Engineer: The target is D,D-heptose 1,7-bisphosphate phosphatase from Nitrososphaerota, possibly just one domain of it: MNKKKAIFLDRDGILNRNRDDYVKDISELEIFPNIENFIKKLQASGFLIIVVSNQSAINRGLTTHSNVDEIHASIQAYLNKFGANIDNFYYCPHTPAENCTCRKPKPGLLIKAIDDFSIDPLSSWMVGDRDSDVDAGESVGCKTIKIQENSCDFENILKTILS

The starting binder is a nanobody, numbered sequentially along its chain: EVQLVESGGGLVQPGGSLRLSCAASGYTSSIYGMGWYRQAPGKGREFVAAITRLGITIYADSVKGRFTISRDNSKNTVYLQMNSLRAEDTAVYYCAANVRGSPRSPYWGQGTQVTVSS

A model of the two together, with the target as the first chain:
Amino acid sequence: MNKKKAIFLDRDGILNRNRDDYVKDISELEIFPNIENFIKKLQASGFLIIVVSNQSAINRGLTTHSNVDEIHASIQAYLNKFGANIDNFYYCPHTPAENCTCRKPKPGLLIKAIDDFSIDPLSSWMVGDRDSDVDAGESVGCKTIKIQENSCDFENILKTILS
Amino acid sequence: EVQLVESGGGLVQPGGSLRLSCAASGYTSSIYGMGWYRQAPGKGREFVAAITRLGITIYADSVKGRFTISRDNSKNTVYLQMNSLRAEDTAVYYCAANVRGSPRSPYWGQGTQVTVSS
Repeated sequence: MNKKKAIFLDRDGILNRNRDDYVKDISELEIFPNIENFIKKLQASGFLIIVVSNQSAINRGLTTHSNVDEIHASIQAYLNKFGANIDNFYYCPHTPAENCTCRKPKPGLLIKAIDDFSIDPLSSWMVGDRDSDVDAGESVGCKTIKIQENSCDFENILKTILS
Repeated sequence: EVQLVESGGGLVQPGGSLRLSCAASGYTSSIYGMGWYRQAPGKGREFVAAITRLGITIYADSVKGRFTISRDNSKNTVYLQMNSLRAEDTAVYYCAANVRGSPRSPYWGQGTQVTVSS
């Protein structure tokens, strides 16, 4: 069975506006315009699309797993209206002090996704807005792109990946 | 620029073993992942195994338990120990490396032939 290629995406600052006080429910969610075209072009080129995010607001007591799941369902519903799709959302609810294995820059979520979808990491990319995204991606051998948070720099990302 | 040189291929009987080596040279401080791919005649190149800078290993299901990827801790050399070889493992084996900041990643070696035959 051939291994698949994937684009791993951070959520906050990449697909939706980052908030310093966290995106805690759908009322605080601001999906960026044009993510549907970005996702569709990557899918048309044969990439799985997988979101991998740190959501420590959960274990800080500021939100819940249910609220985060609802945010992810809302992003997916938005994308589905345009024929785009995310293959899965993975997230880490832990604070840094909990010393888990899944909070980026640790690779636990990427390792799980690679196993779940039979991904070839050397043919895959991690796209994020923080050094922790780059470090997580490189630790499993993925190519990486770091952009400025909230910049919506999708055309340059597409040029780099699809060139 | 990074150059990759594979060695260790050859002819072996079913059930036998081979050890492949991939030596990286050039601008090697920016390598963060290396791996092996293989290509049988008339087929596409398929993933075999990868090892990262942190020592994380990933294997294709078809080779788990039979192949082991490893790295010389002080060098930019990776190895693929291939045990319990089968006819279906016959292919050209290519080393690949992902290099930080390089849009041309992965870099590829020239390949080494592995033939498993009676």

How does it sit?

Analyst: Its Tyr37, Phe47 and Ala50 meet the target's Asp120 to Leu122 loop. Its Tyr32, Thr52 and Asn98 hydrogen-bond to target backbone at Leu122 and between Ser139 and Cys142, while its Arg53 and Arg100 form salt bridges with target Glu138. All structures and binding effects here are computed, not measured, and may be mistaken.

Engineer: Changes are to the binder, each trial judged against the incumbent, the best design so far. What about G35K? Gly35, in CDR1, grazes target Leu122.

Analyst: Predicted affinity falls sharply, and no reliable pose emerges. There is probably no room for lysine so near that leucine.

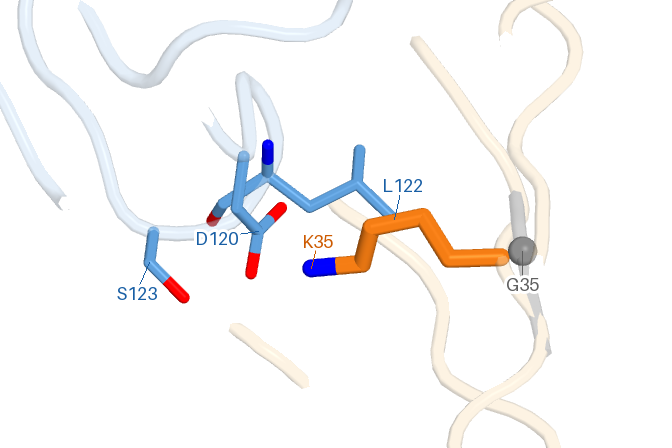
G35K overlaid on the earlier pose near Asp120, Leu122 and Ser123, with the old side chain gray, the new orange and target residues blue. The close-ups each come from a single predicted structure, whose polar contacts are dashed; the text follows the consensus of the predictions, so the two can differ.

Engineer: And L54V+P106L? Leu54 in CDR2 rests on target Ser139, and Pro106 in CDR3 brushes target Lys143.

Analyst: Predicted binding is improved, making this the incumbent. Val54 keeps the Ser139 contact, and Leu106 packs against target Leu122. Binder Tyr37 and Asp61 gain hydrogen bonds to target Ser123 and Ser118, respectively. The leucine pairing may help, but neither change is tested alone.

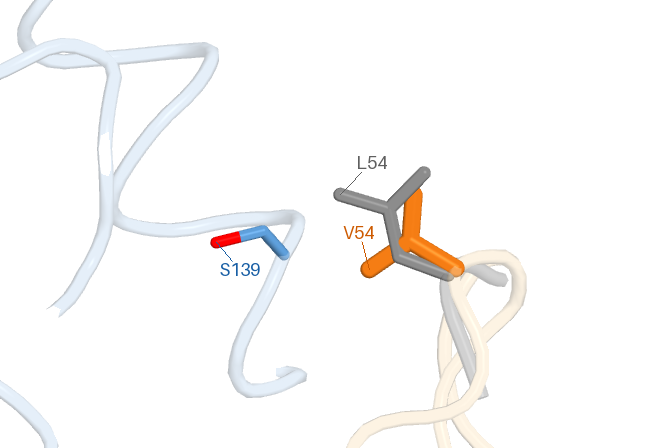
L54V beside target Ser139.

Engineer: Val99 in CDR3 has no lasting target contact. What does V99A do?

Analyst: It outperforms in silico and is carried forward. Ala99 makes no lasting contact either, so the effect is presumably indirect, perhaps through loop shape. Binder Arg53 bridges to target Glu138 in this model, and binder Tyr59's backbone bonds to target Lys3. Binder Ile56 leaves target Ser139, and the Asp61 bond disappears.

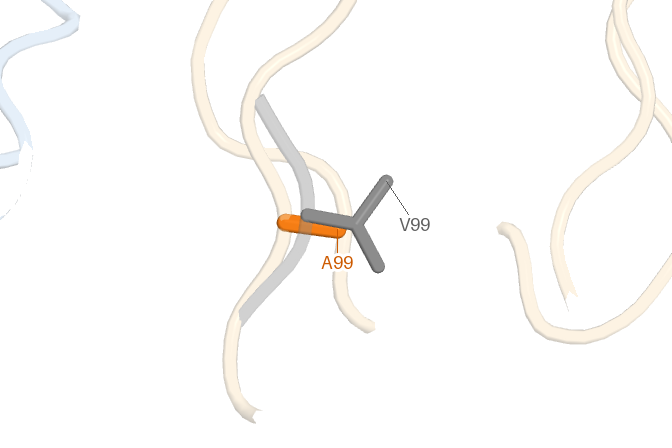
V99A, with no target residue close enough to draw.

Engineer: How about N98G? Asn98 in CDR3 hydrogen-bonds to the backbone of target Leu122 and Gly141.

Analyst: Predicted binding is greatly reduced. Gly98 holds nothing steadily, binder Arg53 loses its salt bridge, and binder Arg104 lets go of target Thr160 and Ser163. The amide likely anchors CDR3 across two target loops.

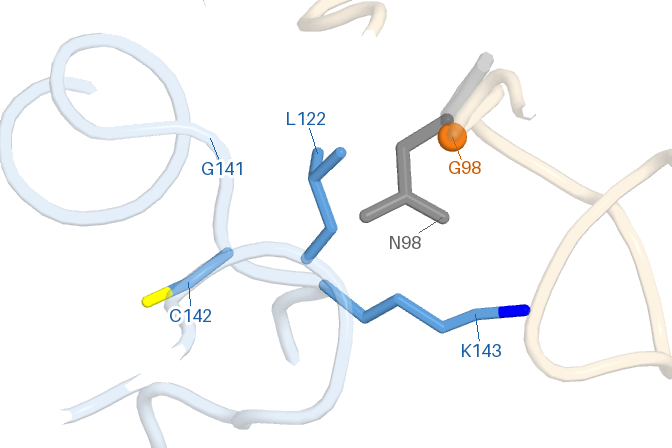
N98G near target Leu122, Gly141, Cys142 and Lys143.

Engineer: And N98D, replacing the same backbone-bonding amide?

Analyst: It underperforms badly in silico, with no dependable pose. Aspartate has a similar shape but cannot donate hydrogen bonds, and its charge would probably be repelled by backbone carbonyls.

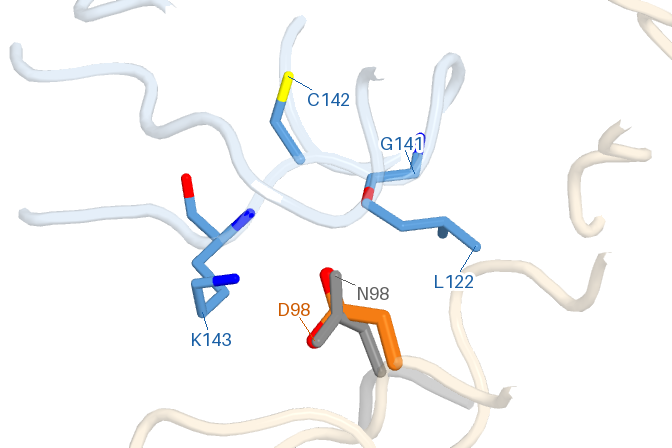
N98D near target Leu122, Gly141, Cys142 and Lys143.

Engineer: Gly33 in CDR1 lightly touches target Leu122 and Gly141. What happens with G33Y?

Analyst: Predicted affinity falls steeply, and the binder's placement is uncertain. The ring is probably too large for that gap.

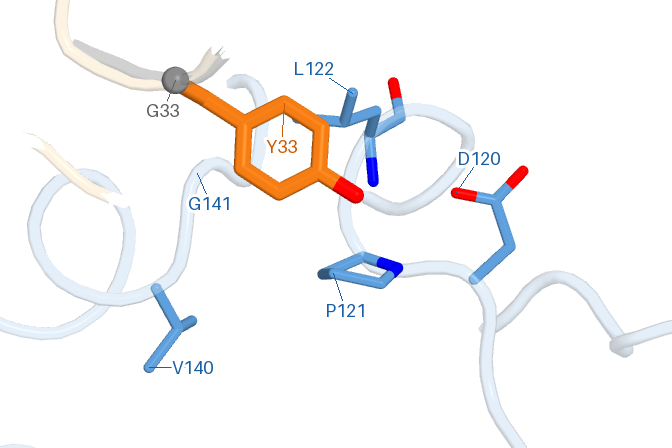
G33Y overlaid on the earlier pose, near target Asp120, Pro121, Leu122, Val140 and Gly141.

Engineer: Take A50Y+R100K. Ala50 in CDR2 lies against target Leu122, and Arg100 in CDR3 packs and pairs with target Glu138.

Analyst: Predicted binding is much reduced, without a trustworthy pose. Tyrosine may crowd Leu122, or lysine may hold Glu138 less well. Their effects can't be separated.

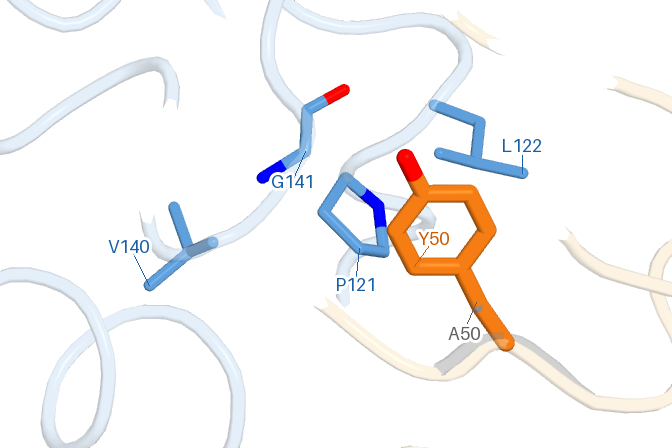
A50Y overlaid on the earlier pose, near target Pro121, Leu122, Val140 and Gly141.

Engineer: What about Y32R+R100H? Tyr32 in CDR1 covers target Glu138, Gly141 and Cys142, and Arg100 has that salt bridge.

Analyst: The pair underperforms by a wide margin in silico. Arg32 bridges to Glu138 but misses the other two residues, while His100 only skims target Glu138 and Thr144. Binder Ile56 regains target Ser139, but binder Arg104 loses its contacts. A replacement salt bridge apparently can't offset the combined losses.

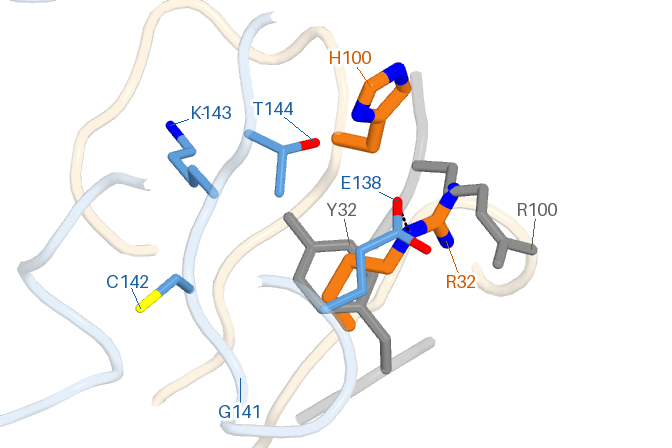
Y32R+R100H near target Glu138 and Gly141 through Thr144.

Engineer: And G33R, at the glycine skirting target Leu122 and Gly141?

Analyst: Predicted affinity falls a long way, and no convincing pose appears. Like tyrosine, arginine probably overfills the space.

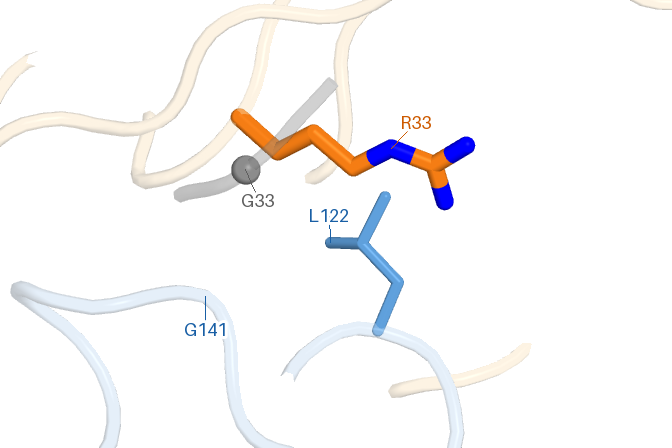
G33R near target Leu122 and Gly141.

Engineer: Arg104 in CDR3 leans on target Thr160 and hydrogen-bonds to Ser163. How does R104H fare?

Analyst: Predicted binding is essentially unchanged, so the incumbent stays. His104 packs against target Trp125 and Thr160, perhaps making up for the lost bond.

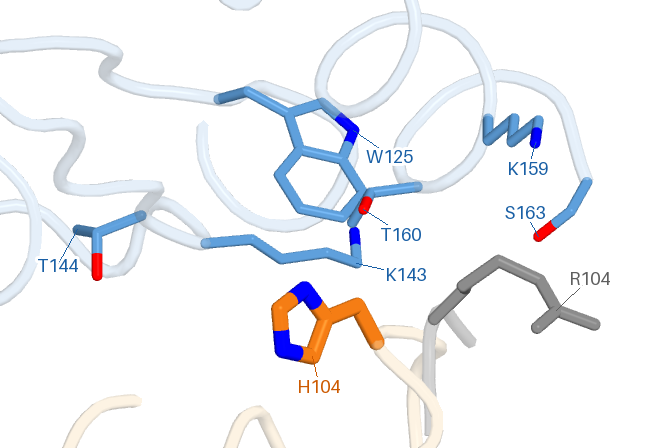
R104H among target residues including Trp125, Thr160 and Ser163.

Engineer: Consider Y32N+L106D. Tyr32 lies over target Glu138, Gly141 and Cys142, and Leu106 against target Leu122.

Analyst: Predicted binding is sharply reduced. Asn32 touches Glu138 and bonds to the Cys142 backbone, but Asp106 finds no steady partner. Binder Asn98 picks up packing on Leu122, while binder Arg104 disengages. Lost nonpolar surface at either changed position could be responsible.

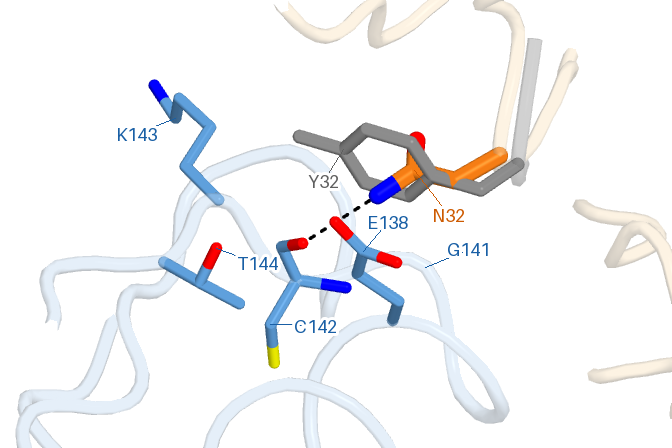
Y32N near target Glu138 and Gly141 through Thr144.

Engineer: What does G35Q do, where glycine just reaches target Leu122?

Analyst: It heavily underperforms in silico, with no settled pose. Glutamine is neutral, so size better explains its result and lysine's than charge does.

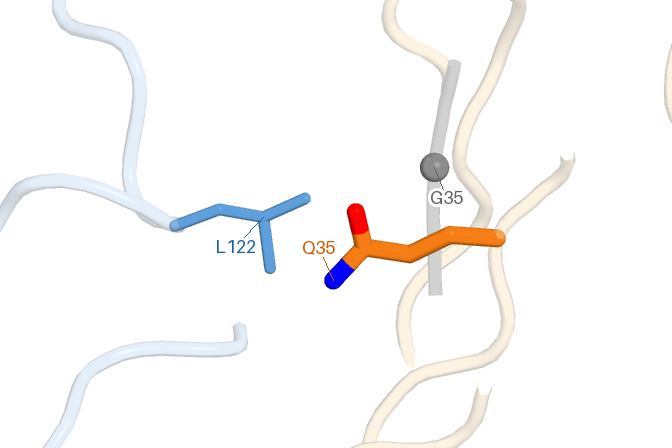
G35Q beside target Leu122.

Engineer: And G33A, given Gly33's faint contact with target Leu122 and Gly141?

Analyst: Predicted affinity rises, and this becomes the incumbent. Ala33 packs against Gly141. A methyl seems to fill a gap too small for tyrosine or arginine.

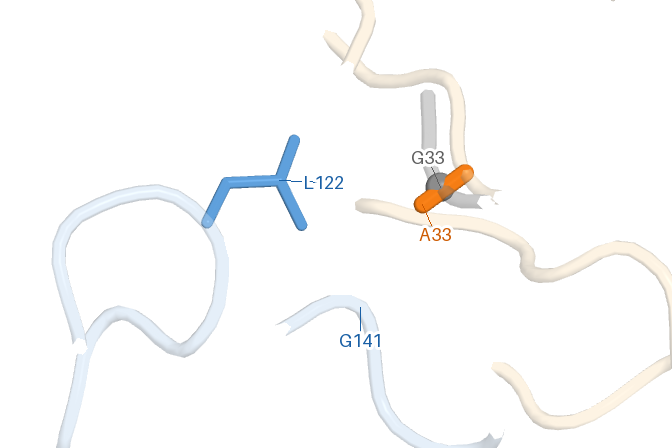
G33A near target Leu122 and Gly141.

Engineer: Tyr32 now both covers target Glu138, Gly141 and Cys142 and bonds to the Cys142 backbone. What about Y32S?

Analyst: Predicted binding is far reduced. Ser32 has no stable contact, binder Ala33 comes off Gly141, and binder Tyr37 loses target Ser123. Serine is probably too short to replace a ring that also steadies neighboring contacts.

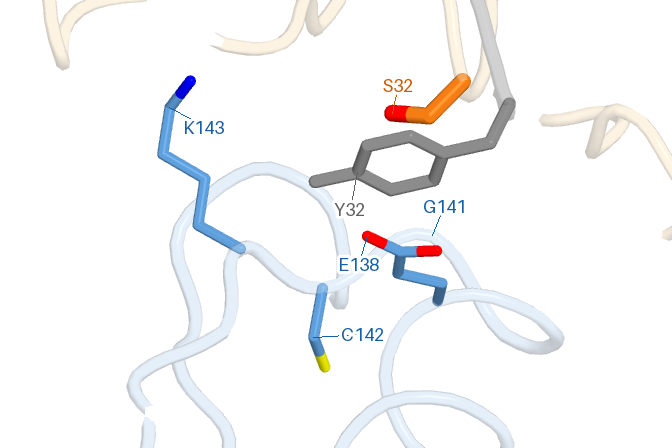
Y32S near target Glu138, Gly141, Cys142 and Lys143.

Engineer: How about Y59L? Tyr59 in CDR2 only grazes target Lys3.

Analyst: Predicted affinity holds about level, and the change isn't kept. Leu59 has no persistent contact, though binder Phe47 adds one with target Leu122. The position looks peripheral.

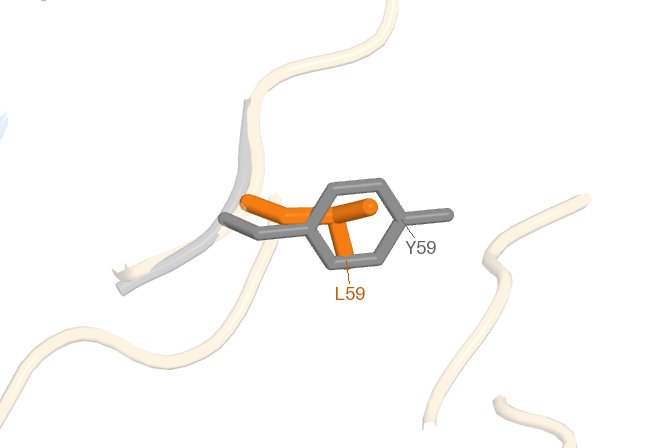
Y59L, with no target residue close enough to draw.

Engineer: And S105T, where Ser105 in CDR3 brushes target Lys143?

Analyst: It roughly matches the incumbent in silico, so serine stays. Thr105 bonds to Lys143 through its own backbone, which apparently adds little.

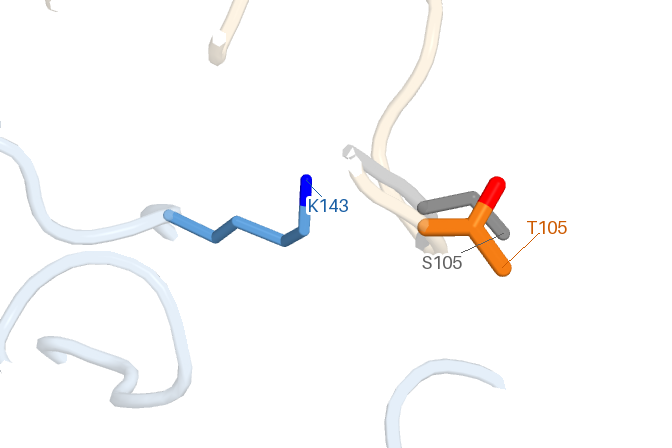
S105T beside target Lys143.

Engineer: What about Y32F+N98L? Tyr32 covers target Glu138, Gly141 and Cys142 and bonds to the Cys142 backbone; Asn98 bonds to the backbone of target Leu122 and Gly141.

Analyst: Predicted affinity falls substantially. Phe32 keeps the packing, and Leu98 meets target Leu122, Cys142 and Lys143, but those hydrogen bonds vanish. Binder Ala33 loses Gly141, and binder Tyr37 loses target Ser123. Packing seems a poor substitute for the bonds, though neither change can be singled out.

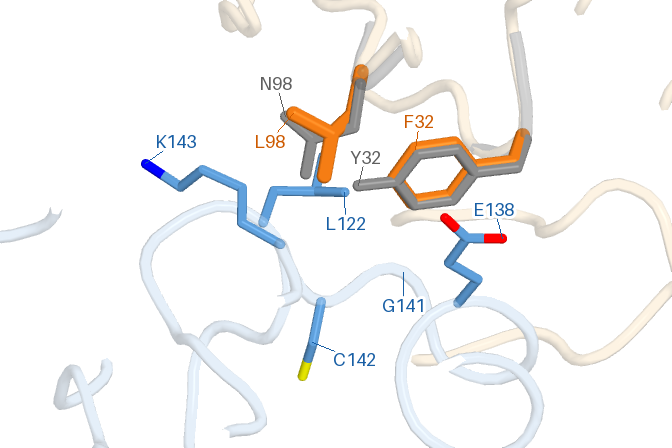
Y32F+N98L near target Leu122, Glu138, Gly141, Cys142 and Lys143.

Engineer: Which design is best overall?

Analyst: The one carrying G33A+L54V+V99A+P106L. It far outperforms the start in silico, with a confidently modelled interface: EVQLVESGGGLVQPGGSLRLSCAASGYTSSIYAMGWYRQAPGKGREFVAAITRVGITIYADSVKGRFTISRDNSKNTVYLQMNSLRAEDTAVYYCAANARGSPRSLYWGQGTQVTVSS

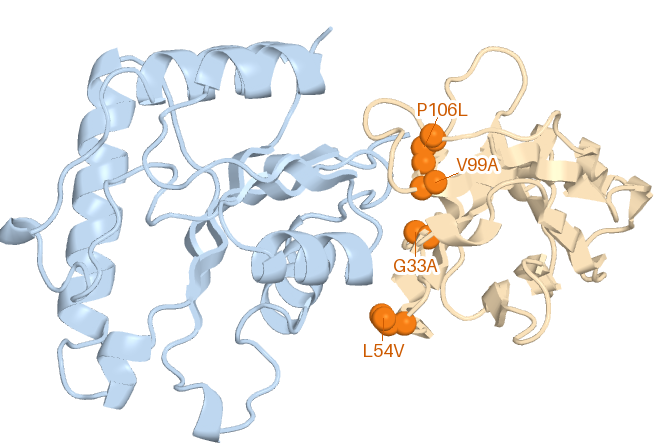
The final complex, target pale blue and binder pale orange, with side chains that differ from the start as orange spheres.

Engineer: So what does this target want from a binder?

Analyst: The predictions favor hydrogen bonds to its exposed backbone, supported by close packing. On the binder, that means Asn98's amide bridging target Leu122 and Gly141, and Tyr32 covering target Glu138 to Cys142. Around target Leu122, the best design places Tyr37, Ala50 and Leu106. It also keeps Arg53 and Arg100 against target Glu138, though no trial isolates their value.

Binder positions 33 and 35 favor tiny side chains, alanine and glycine respectively. Alanine is also preferred to valine at 99, while 59, 104 and 105 tolerate the replacements tried. The predictions argue against bulk at 33 or 35, shrinking Tyr32, and giving up the amide at 98.